# Designing a nanobody against an HTH luxR-type protein

The target is an HTH luxR-type domain-containing protein from Poribacteria bacterium, possibly a single domain of it: MPKRVSAKQLLTACRMSFDGKSNREIANALDFSETTVSNWRKLDIWQEFEAELIDAYKQKVLNLESVTPS

The starting nanobody, numbered sequentially along its chain: QVQLVETGGGLVQAGGSLRLSCVASGGTFSVLSMGWFRQAPGKERDFVAGIRFISGRTYYQDSVKGRFTISRDNAKNTVYLQMNSLKPEDTAVYYCKAKVLNDYSDDYLTEVWGRGTLVTVSS

Structure prediction before any mutation:
């Protein structure tokens, strides 16, 4: 078993967190401890992922608002 | 291990157009962002355009806004730069840059540069 989380797993975890999943839910889904998941949130790369997800969400909302009935 | 290969450079008359492509390949990685920089002889390398791969948000140097368009194909790990209304001032070596995620780096991030492609705009 890999002892180190992959970049792909980190992105998955960050997306789950963005969607409202708890550390416990994330840990269970990826087969890590809750403590390990908590530590991921402290990584600079985690904060970059969050920023990208927020920006992507904003673009999605803006596109929906631009399609208004006339 | 990730490599960037630029294509599409060449000689073109002022007012003409060129389309640059940059493909990222090699190993297992995910692209976070890609962009284009350019360097004219005796000058520093300057930012031209960039795109974030997750959101699709684009960024342009003021001097190229309205003339250049950056786009991406996430499935191909490719960025494109459509360059219209070219001017002699656009003559430079154009470099592709990518910020990628991979498992080889302790912090999961690697910045990679391409070899560059020459764009010459004649008057």
């Amino acid at each position: 078993m890999p002892k180190r989380v992959s970049a792909k797993q980190l992105l998955t975890a960050c997306r789950m967190s963005f969607d409202g999943k708890s550390n416990r839910e994330i840990a269970n889904a990826l087969d890590f401890s809750e403590t390990t998941v908590s530590n991921w949130r402290k990584l600079d790369i985690w904060q970059e992922f969050e920023a990208e997800l927020i920006d992507a969400y904003k673009q999605k909302v803006l596109n929906l608002e631009s399609v208004t009935p006339s | 291990q990730v490599q960037l290969v630029e294509t599409g450079g060449g000689l073109v008359q002022a007012g003409g157009s060129l389309r640059l492509s940059c493909v990222a390949s090699g190993g297992t990685f995910s692209v976070l962002s890609m962009g284009w920089f350019r360097q004219a002889p005796g000058k520093e390398r300057d930012f031209v355009a960039g795109i974030r791969f997750i959101s699709g948000r684009t960024y342009y140097q003021d001097s190229v806004k309205g003339r250049f368009t950056i786009s991406r194909d996430n499935a191909k790990n490719t960025v494109y730069l459509q360059m219209n209304s070219l001017k002699p001032e656009d003559t430079a070596v154009y470099y592709c840059k990518a910020k990628v995620l991979n498992d080889y780096s302790d912090d999961y991030l690697t910045e990679v540069w391409g070899r560059g492609t020459l764009v010459t705009v004649s008057s």

All structures and binding outcomes here are computer predictions, not measurements.

## The binder's CDR2 and CDR3 loops

What does S55D/S105T/Y108N do to the starting design, our first parent? The parent has no reliably modelled position on the target, so the old residues have no known contacts. The mutant ranks worse. It also lacks a dependable pose, leaving no contacts to explain the loss.

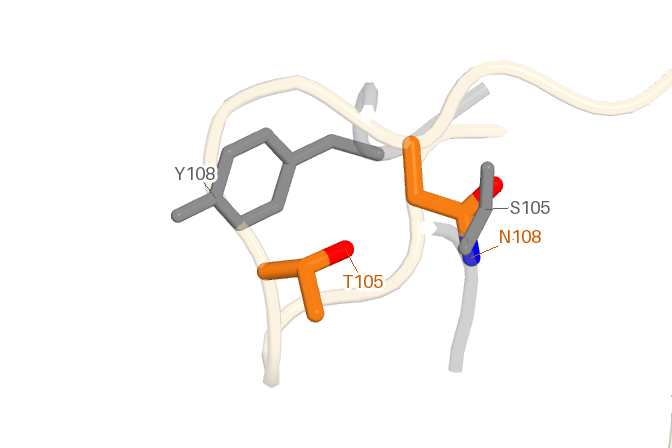
Y108N and S105T, with the parent laid onto the mutant's pose and no target residue close enough to draw; in the close-ups, old side chains are gray, new ones orange and target residues blue. Throughout, dashed lines are the polar contacts of just the one model drawn; only those that persist from model to model count as bonds in the text.

How does S55F/K99Y/Y108A fare, adding aromatic rings at two sites and removing one at a third? Again the old residues have no known partners. Predicted binding is reduced, and the placement stays uncertain.

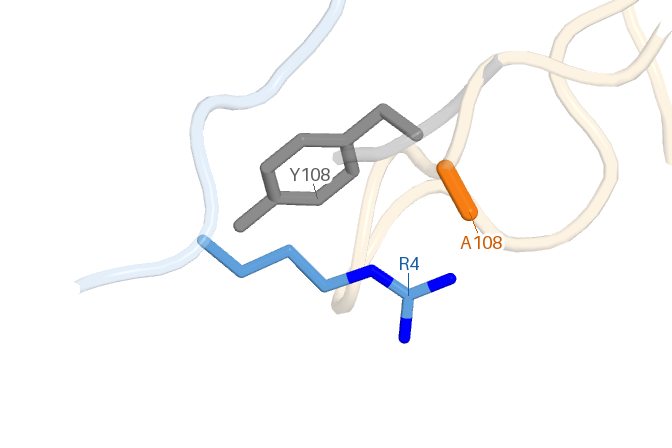
Y108A near target R4, with the parent laid onto the mutant's pose.

What about L101Y/D103F/L109Y, which puts three rings into CDR3 at sites with no established contacts? This mutant ranks worse, and the added bulk brings no clear binding mode.

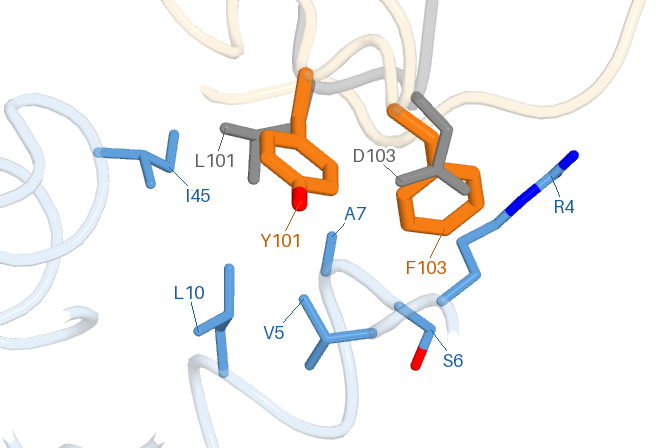
L101Y and D103F near target R4 to A7, L10 and I45, with the parent laid onto the mutant's pose.

How does I54V/Y108V/L109R compare, shrinking two side chains and adding a positive charge, all at sites with unknown partners? Predicted binding is reduced. The model still cannot place the binder, so the cause is unclear.

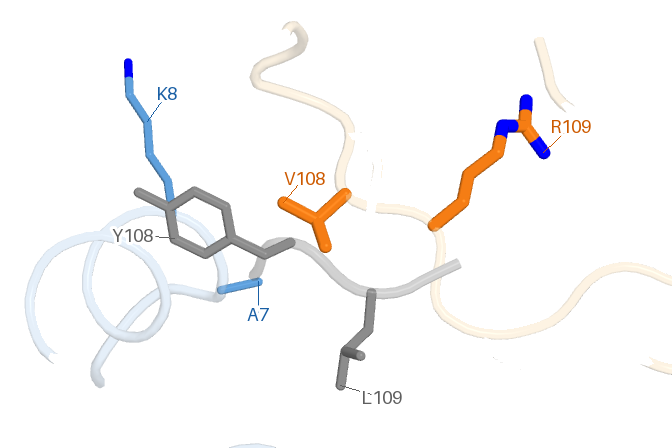
Y108V and L109R near target A7 and K8, with the parent laid onto the mutant's pose.

## CDR1, CDR2 and the surface they face

What happens with L32F, which swaps a CDR1 leucine of unknown contacts for an aromatic ring? Predicted binding is greatly improved, and this mutant becomes the parent. A well-defined pose appears, with F32 lying against the target's helical residues E48, F49 and E52. The broad, rigid ring probably fits against F49 and the nonpolar stems of the glutamates better than leucine can, anchoring the other loops.

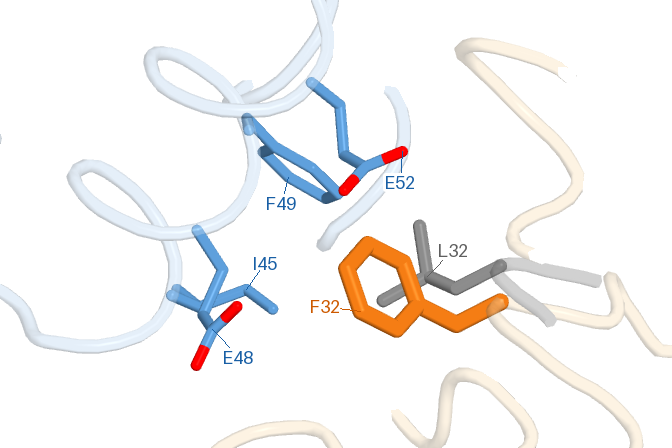
L32F beside target I45, E48, F49 and E52.

Where does R57H/Y59H/S105E take the new parent? Binder R57 forms a salt bridge with target D55, Y59 grazes that aspartate, and S105 makes a backbone hydrogen bond to target R4. The mutant ranks far worse. H57 touches the aspartate without a salt bridge, H59 loses touch, and E105 keeps the backbone bond. Binder K99 gains a salt bridge to target E48, but binder R52 loses its bridge to target E52, and binder I54 and S55 lose some packing. Weaker charge pairing in CDR2 is a plausible cause, since histidine is mostly neutral.

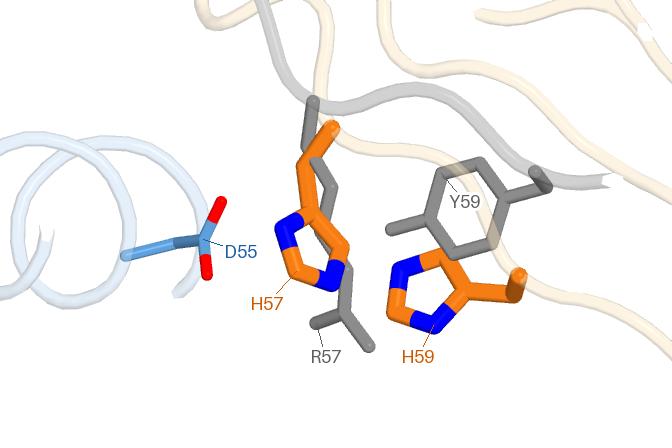
R57H and Y59H beside target D55.

What follows from F32N/R52Y/Y104W? Binder F32 rests on target E48, F49 and E52, binder R52 pairs with target E52, and Y104 brushes target R4. Predicted binding is sharply reduced, and the pose is no longer reliable. Losing both the anchoring ring and a positive charge could explain this, though the changes cannot be separated.

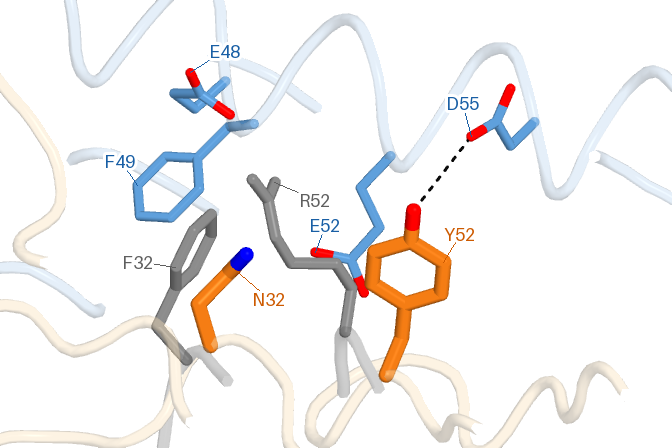
F32N and R52Y near target E48, F49, E52 and D55.

## Around the target's N-terminal loop and adjoining helices

How does CDR3 respond to Y104G/D107S/L109Y? Binder Y104 and D107 lightly touch target R4 and I45 respectively, while L109 sits against I45. The mutant ranks worse. The pose shifts: G104 skims target V5 to A7, S107 has no lasting partner, and Y109 keeps I45 while hydrogen-bonding to target E48. Binder I54 loses target F49, binder S55 loses target A56, and binder D103 loses its backbone bond to target R4. The new bond apparently does not repay these losses.

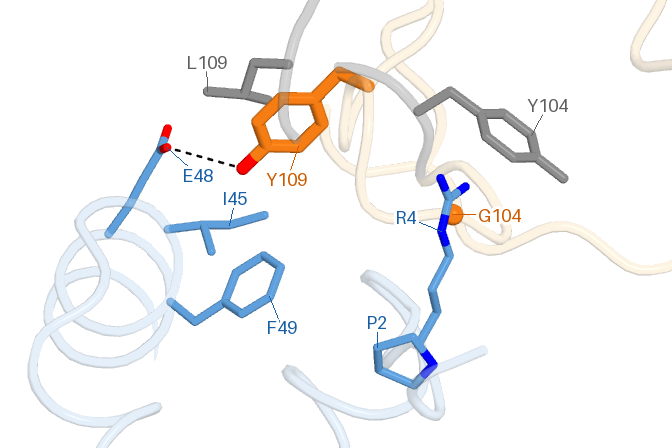
L109Y and Y104G with target P2, R4, I45, E48 and F49.

What does D106V/D107T/Y108L do? The binder's aspartates only graze target R4 and I45, but Y108 nestles among target R4 to A7, L10 and I45 and hydrogen-bonds to the V5 backbone. Predicted binding is greatly reduced, with no trustworthy pose left. The tyrosine is the likeliest loss, as leucine has neither its flat ring nor its hydroxyl.

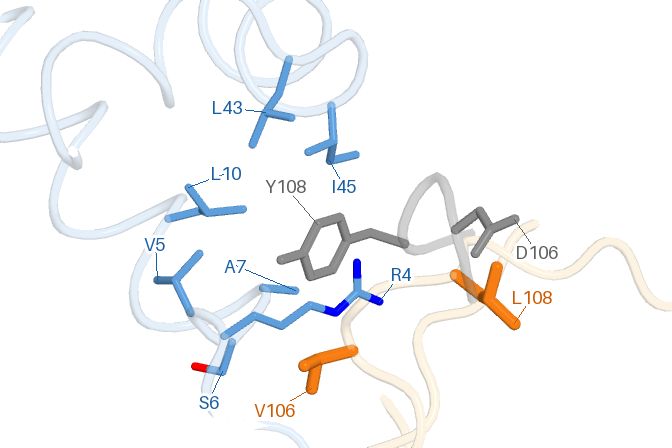
Y108L and D106V, laid onto the parent's pose, near target R4 to A7, L10 and I45.

And I54M/D103S/Y108F, which keeps a ring at that site? Besides Y108's contacts, this involves binder I54, wedged against target L11, F49 and E52, and binder D103, which touches target S6 and hydrogen-bonds to R4 and A7. The mutant ranks far worse and cannot be placed with confidence. The missing hydroxyl may matter, but so may the more flexible methionine or the shorter, uncharged serine.

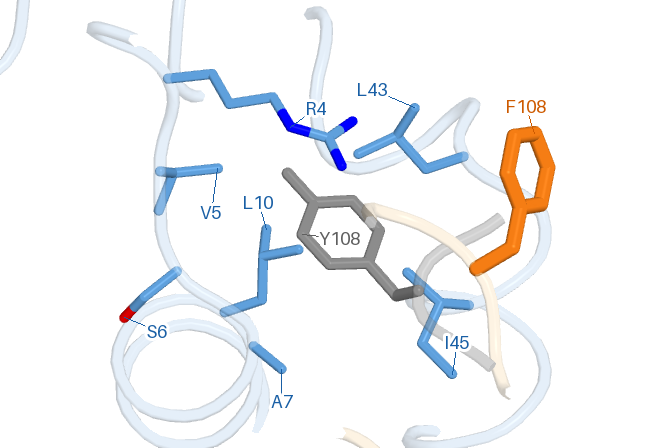
Y108F, laid onto the parent's pose, near target R4 to A7, L10 and I45.

What comes of F32W/R52E/S55H? Binder F32 covers target E48, F49 and E52, binder R52 pairs with that last glutamate, and binder S55 hydrogen-bonds to it while touching target D55 and A56. Predicted binding is much reduced, and the defined pose disappears. The reversed charge probably repels this acidic patch, and the larger side chains may crowd it.

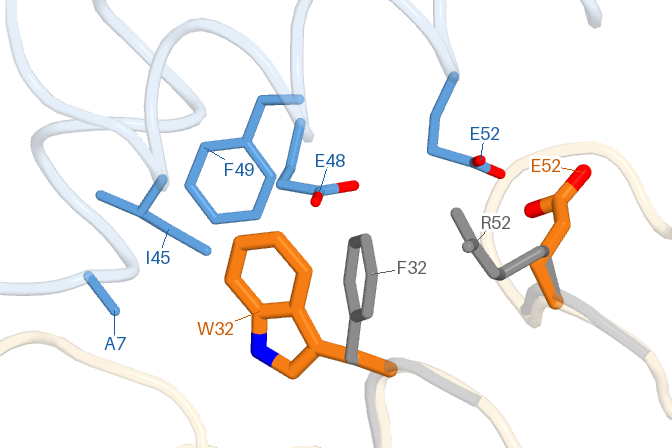
F32W and R52E, laid onto the parent's pose, near target I45, E48, F49 and E52.

How does R57Y/S105Q/Y108G turn out? It replaces the binder's salt bridge partner for target D55, the serine whose backbone bonds to target R4, and the tyrosine lying along target R4 to A7. The mutant ranks far worse, with no settled pose. It gives up both a charge pair and a large packing surface, and either could be responsible.

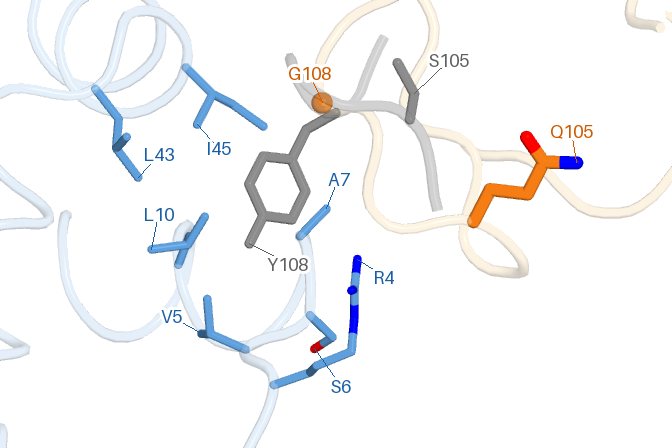
Y108G and S105Q with target R4 to A7, L10 and I45.

What about Y104L alone, at a binder residue that only brushes target R4? Predicted binding is sharply reduced, and the placement becomes uncertain. The contacts do not explain this. Position 104 may influence the shape of CDR3, though ring size cannot be the whole story, since the mutant with glycine there keeps a pose.

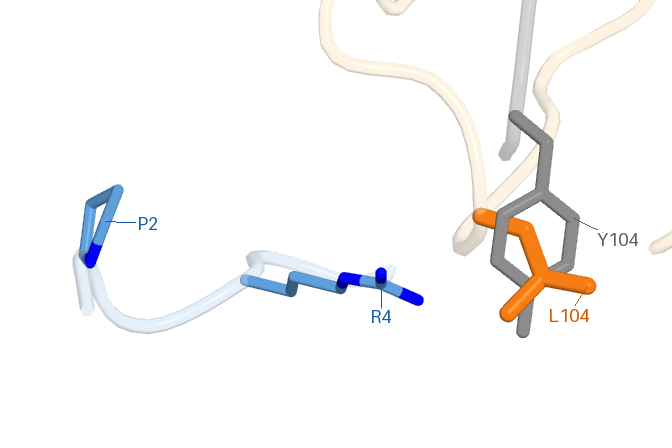
Y104L near target P2 and R4.

What does Y108R do by itself, replacing the tyrosine that lies among target R4 to A7, L10 and I45? It ranks far worse and loses the dependable pose. Here the loss belongs to a single change. A flexible, charged arginine probably suits neither the nonpolar residues of this site nor the nearby positive R4.

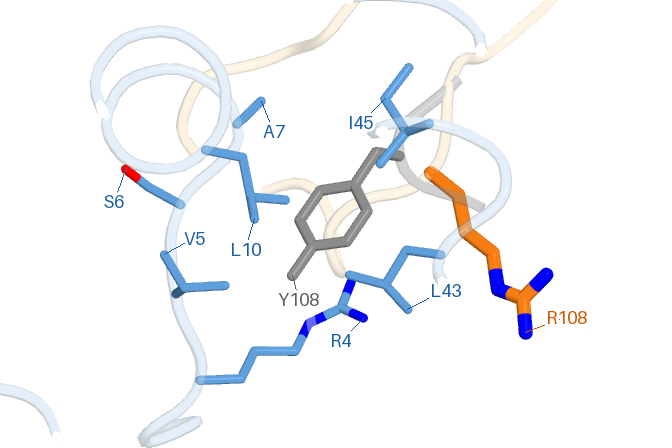
Y108R, laid onto the parent's pose, near target R4 to A7, L10 and I45.

## The edges of the interface

How does V100I/D107S/L109F compare? Binder V100 has no lasting contact, D107 grazes target I45, and L109 leans on I45. Predicted binding is improved, and all three changes pass into the parent. I100 and S107 behave much like the old residues, while F109 reaches target E48 as well as I45. That wider coverage may help, but the earlier mutant with Y109 and S107 ranks worse than its parent, so a ring here is no guarantee.

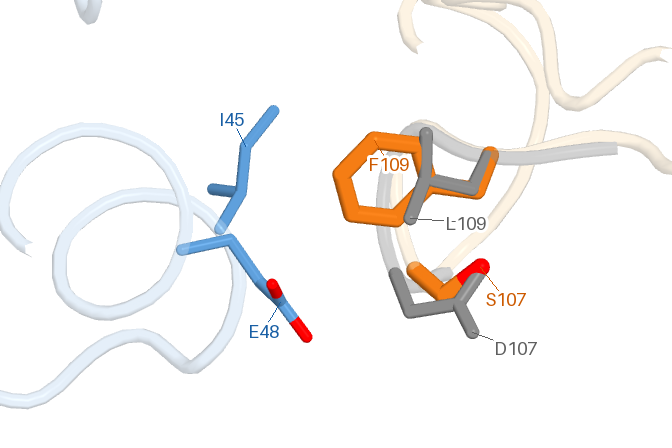
L109F and D107S beside target I45 and E48.

What happens with S33A/T110A/E111D, at binder residues that have no regular contact with the target? The mutant ranks far worse, and its pose is unreliable. Contacts offer no explanation, though these residues may support the loops from behind.

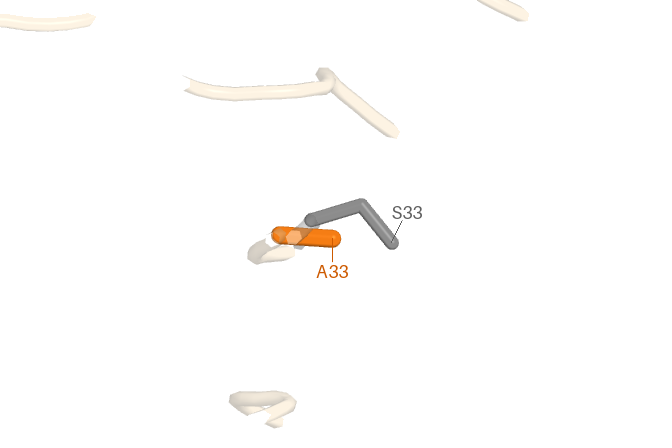
S33A, with no target residue close enough to draw.

And V31P/D106P/T110A? Binder V31 and T110 make no persistent contact, and D106 just reaches target R4. This mutant ranks better and becomes the parent. Its contacts at these sites are the same, so the gain may come from prolines stiffening CDR1 and CDR3, although no change is isolated. Its tolerance of T110A suggests that S33A or E111D lies behind the previous loss.

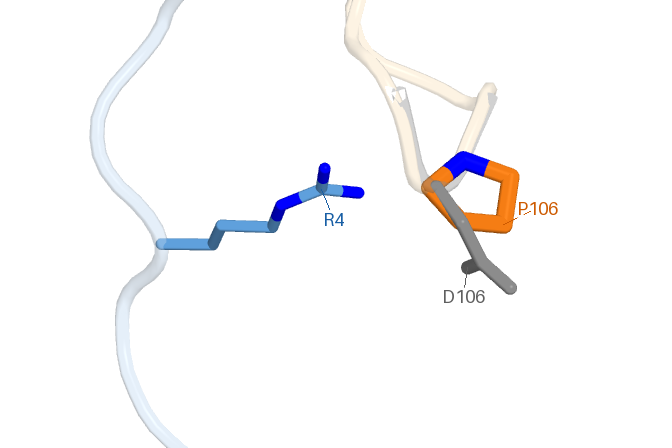
D106P near target R4.

## The target's acidic patch

What does S55Y do? Binder S55 hydrogen-bonds to target E52 through both backbone and side chain, and lies close to target D55 and A56. Predicted binding is reduced. Y55 keeps the backbone bond, touches target F49, E52 and L53, and hydrogen-bonds to target R15, while binder R52 gains a salt bridge to target E48. However, the side-chain bond to target E52 is gone, binder I54 leaves target L11, and binder L101 leaves target F49. The bulky ring seems to win its contacts at its neighbours' expense.

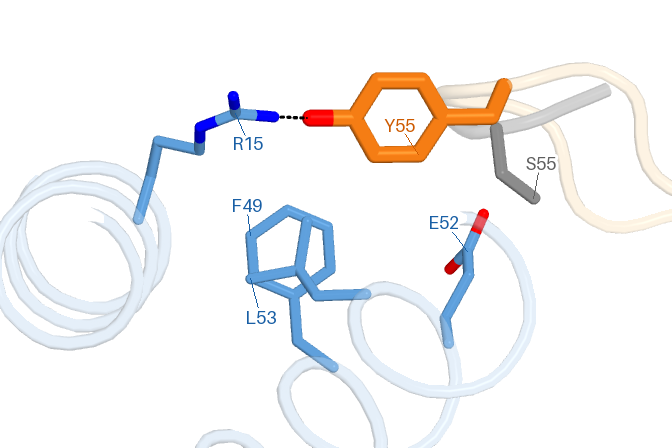
S55Y with target R15, F49, E52 and L53, the parent laid onto the mutant's pose.

How does K99W fare, replacing the binder lysine that forms a salt bridge with target E48? It ranks worse. W99 rests against the glutamate but cannot balance its charge, which is the likely cost.

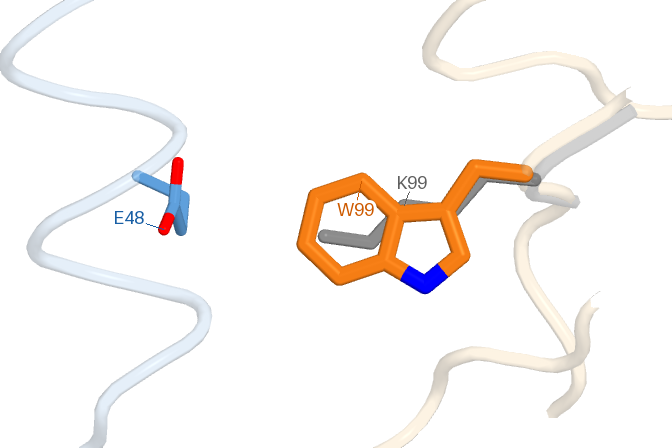
K99W beside target E48.

## The interface as a whole

The best design carries V31P/L32F/V100I/D106P/D107S/L109F/T110A. It has a confidently modelled interface and ranks far better than the start.

Its sequence is: QVQLVETGGGLVQAGGSLRLSCVASGGTFSPFSMGWFRQAPGKERDFVAGIRFISGRTYYQDSVKGRFTISRDNAKNTVYLQMNSLKPEDTAVYYCKAKILNDYSPSYFAEVWGRGTLVTVSS

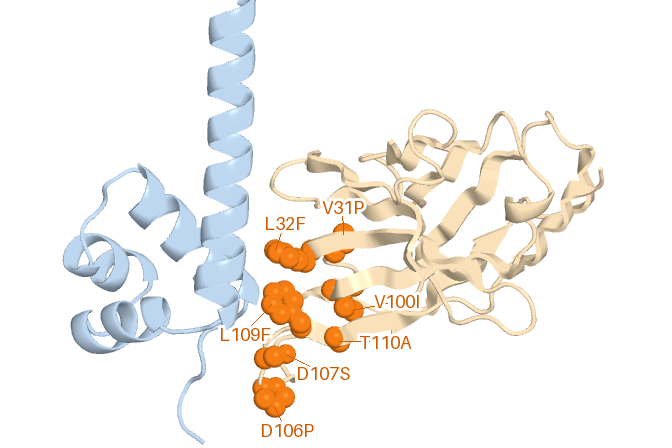
The final complex, with the target pale blue, the binder pale orange and side chains that differ from the start as orange spheres.

The predictions favor nonpolar packing at the centre of this site. Phenylalanine at binder position 32, against target E48, F49 and E52, is the best-supported gain. Binder I54, L101 and F109 extend that packing across target A7, L11, I45 and F49. Tyrosine is favored at binder 108, where it lies along the target's N-terminal loop and hydrogen-bonds to R4 and the V5 backbone. Binder D103 and S105 add further hydrogen bonds nearby.

Around this centre, the predictions favor positive charges facing the target's acids: binder K99 for target E48, binder R52 for target E52, and binder R57 for target D55. The arginines are tested only alongside other changes. A small hydrogen-bonding serine suits binder 55, and prolines at binder 31 and 106 may help hold the loops in shape.

The predictions argue against trading those charges for aromatic rings or acids, adding bulk at binder 55, or replacing binder Y108. They also advise care with binder Y104, S33 and E111, since residues with little or no target contact may still be needed to maintain the pose.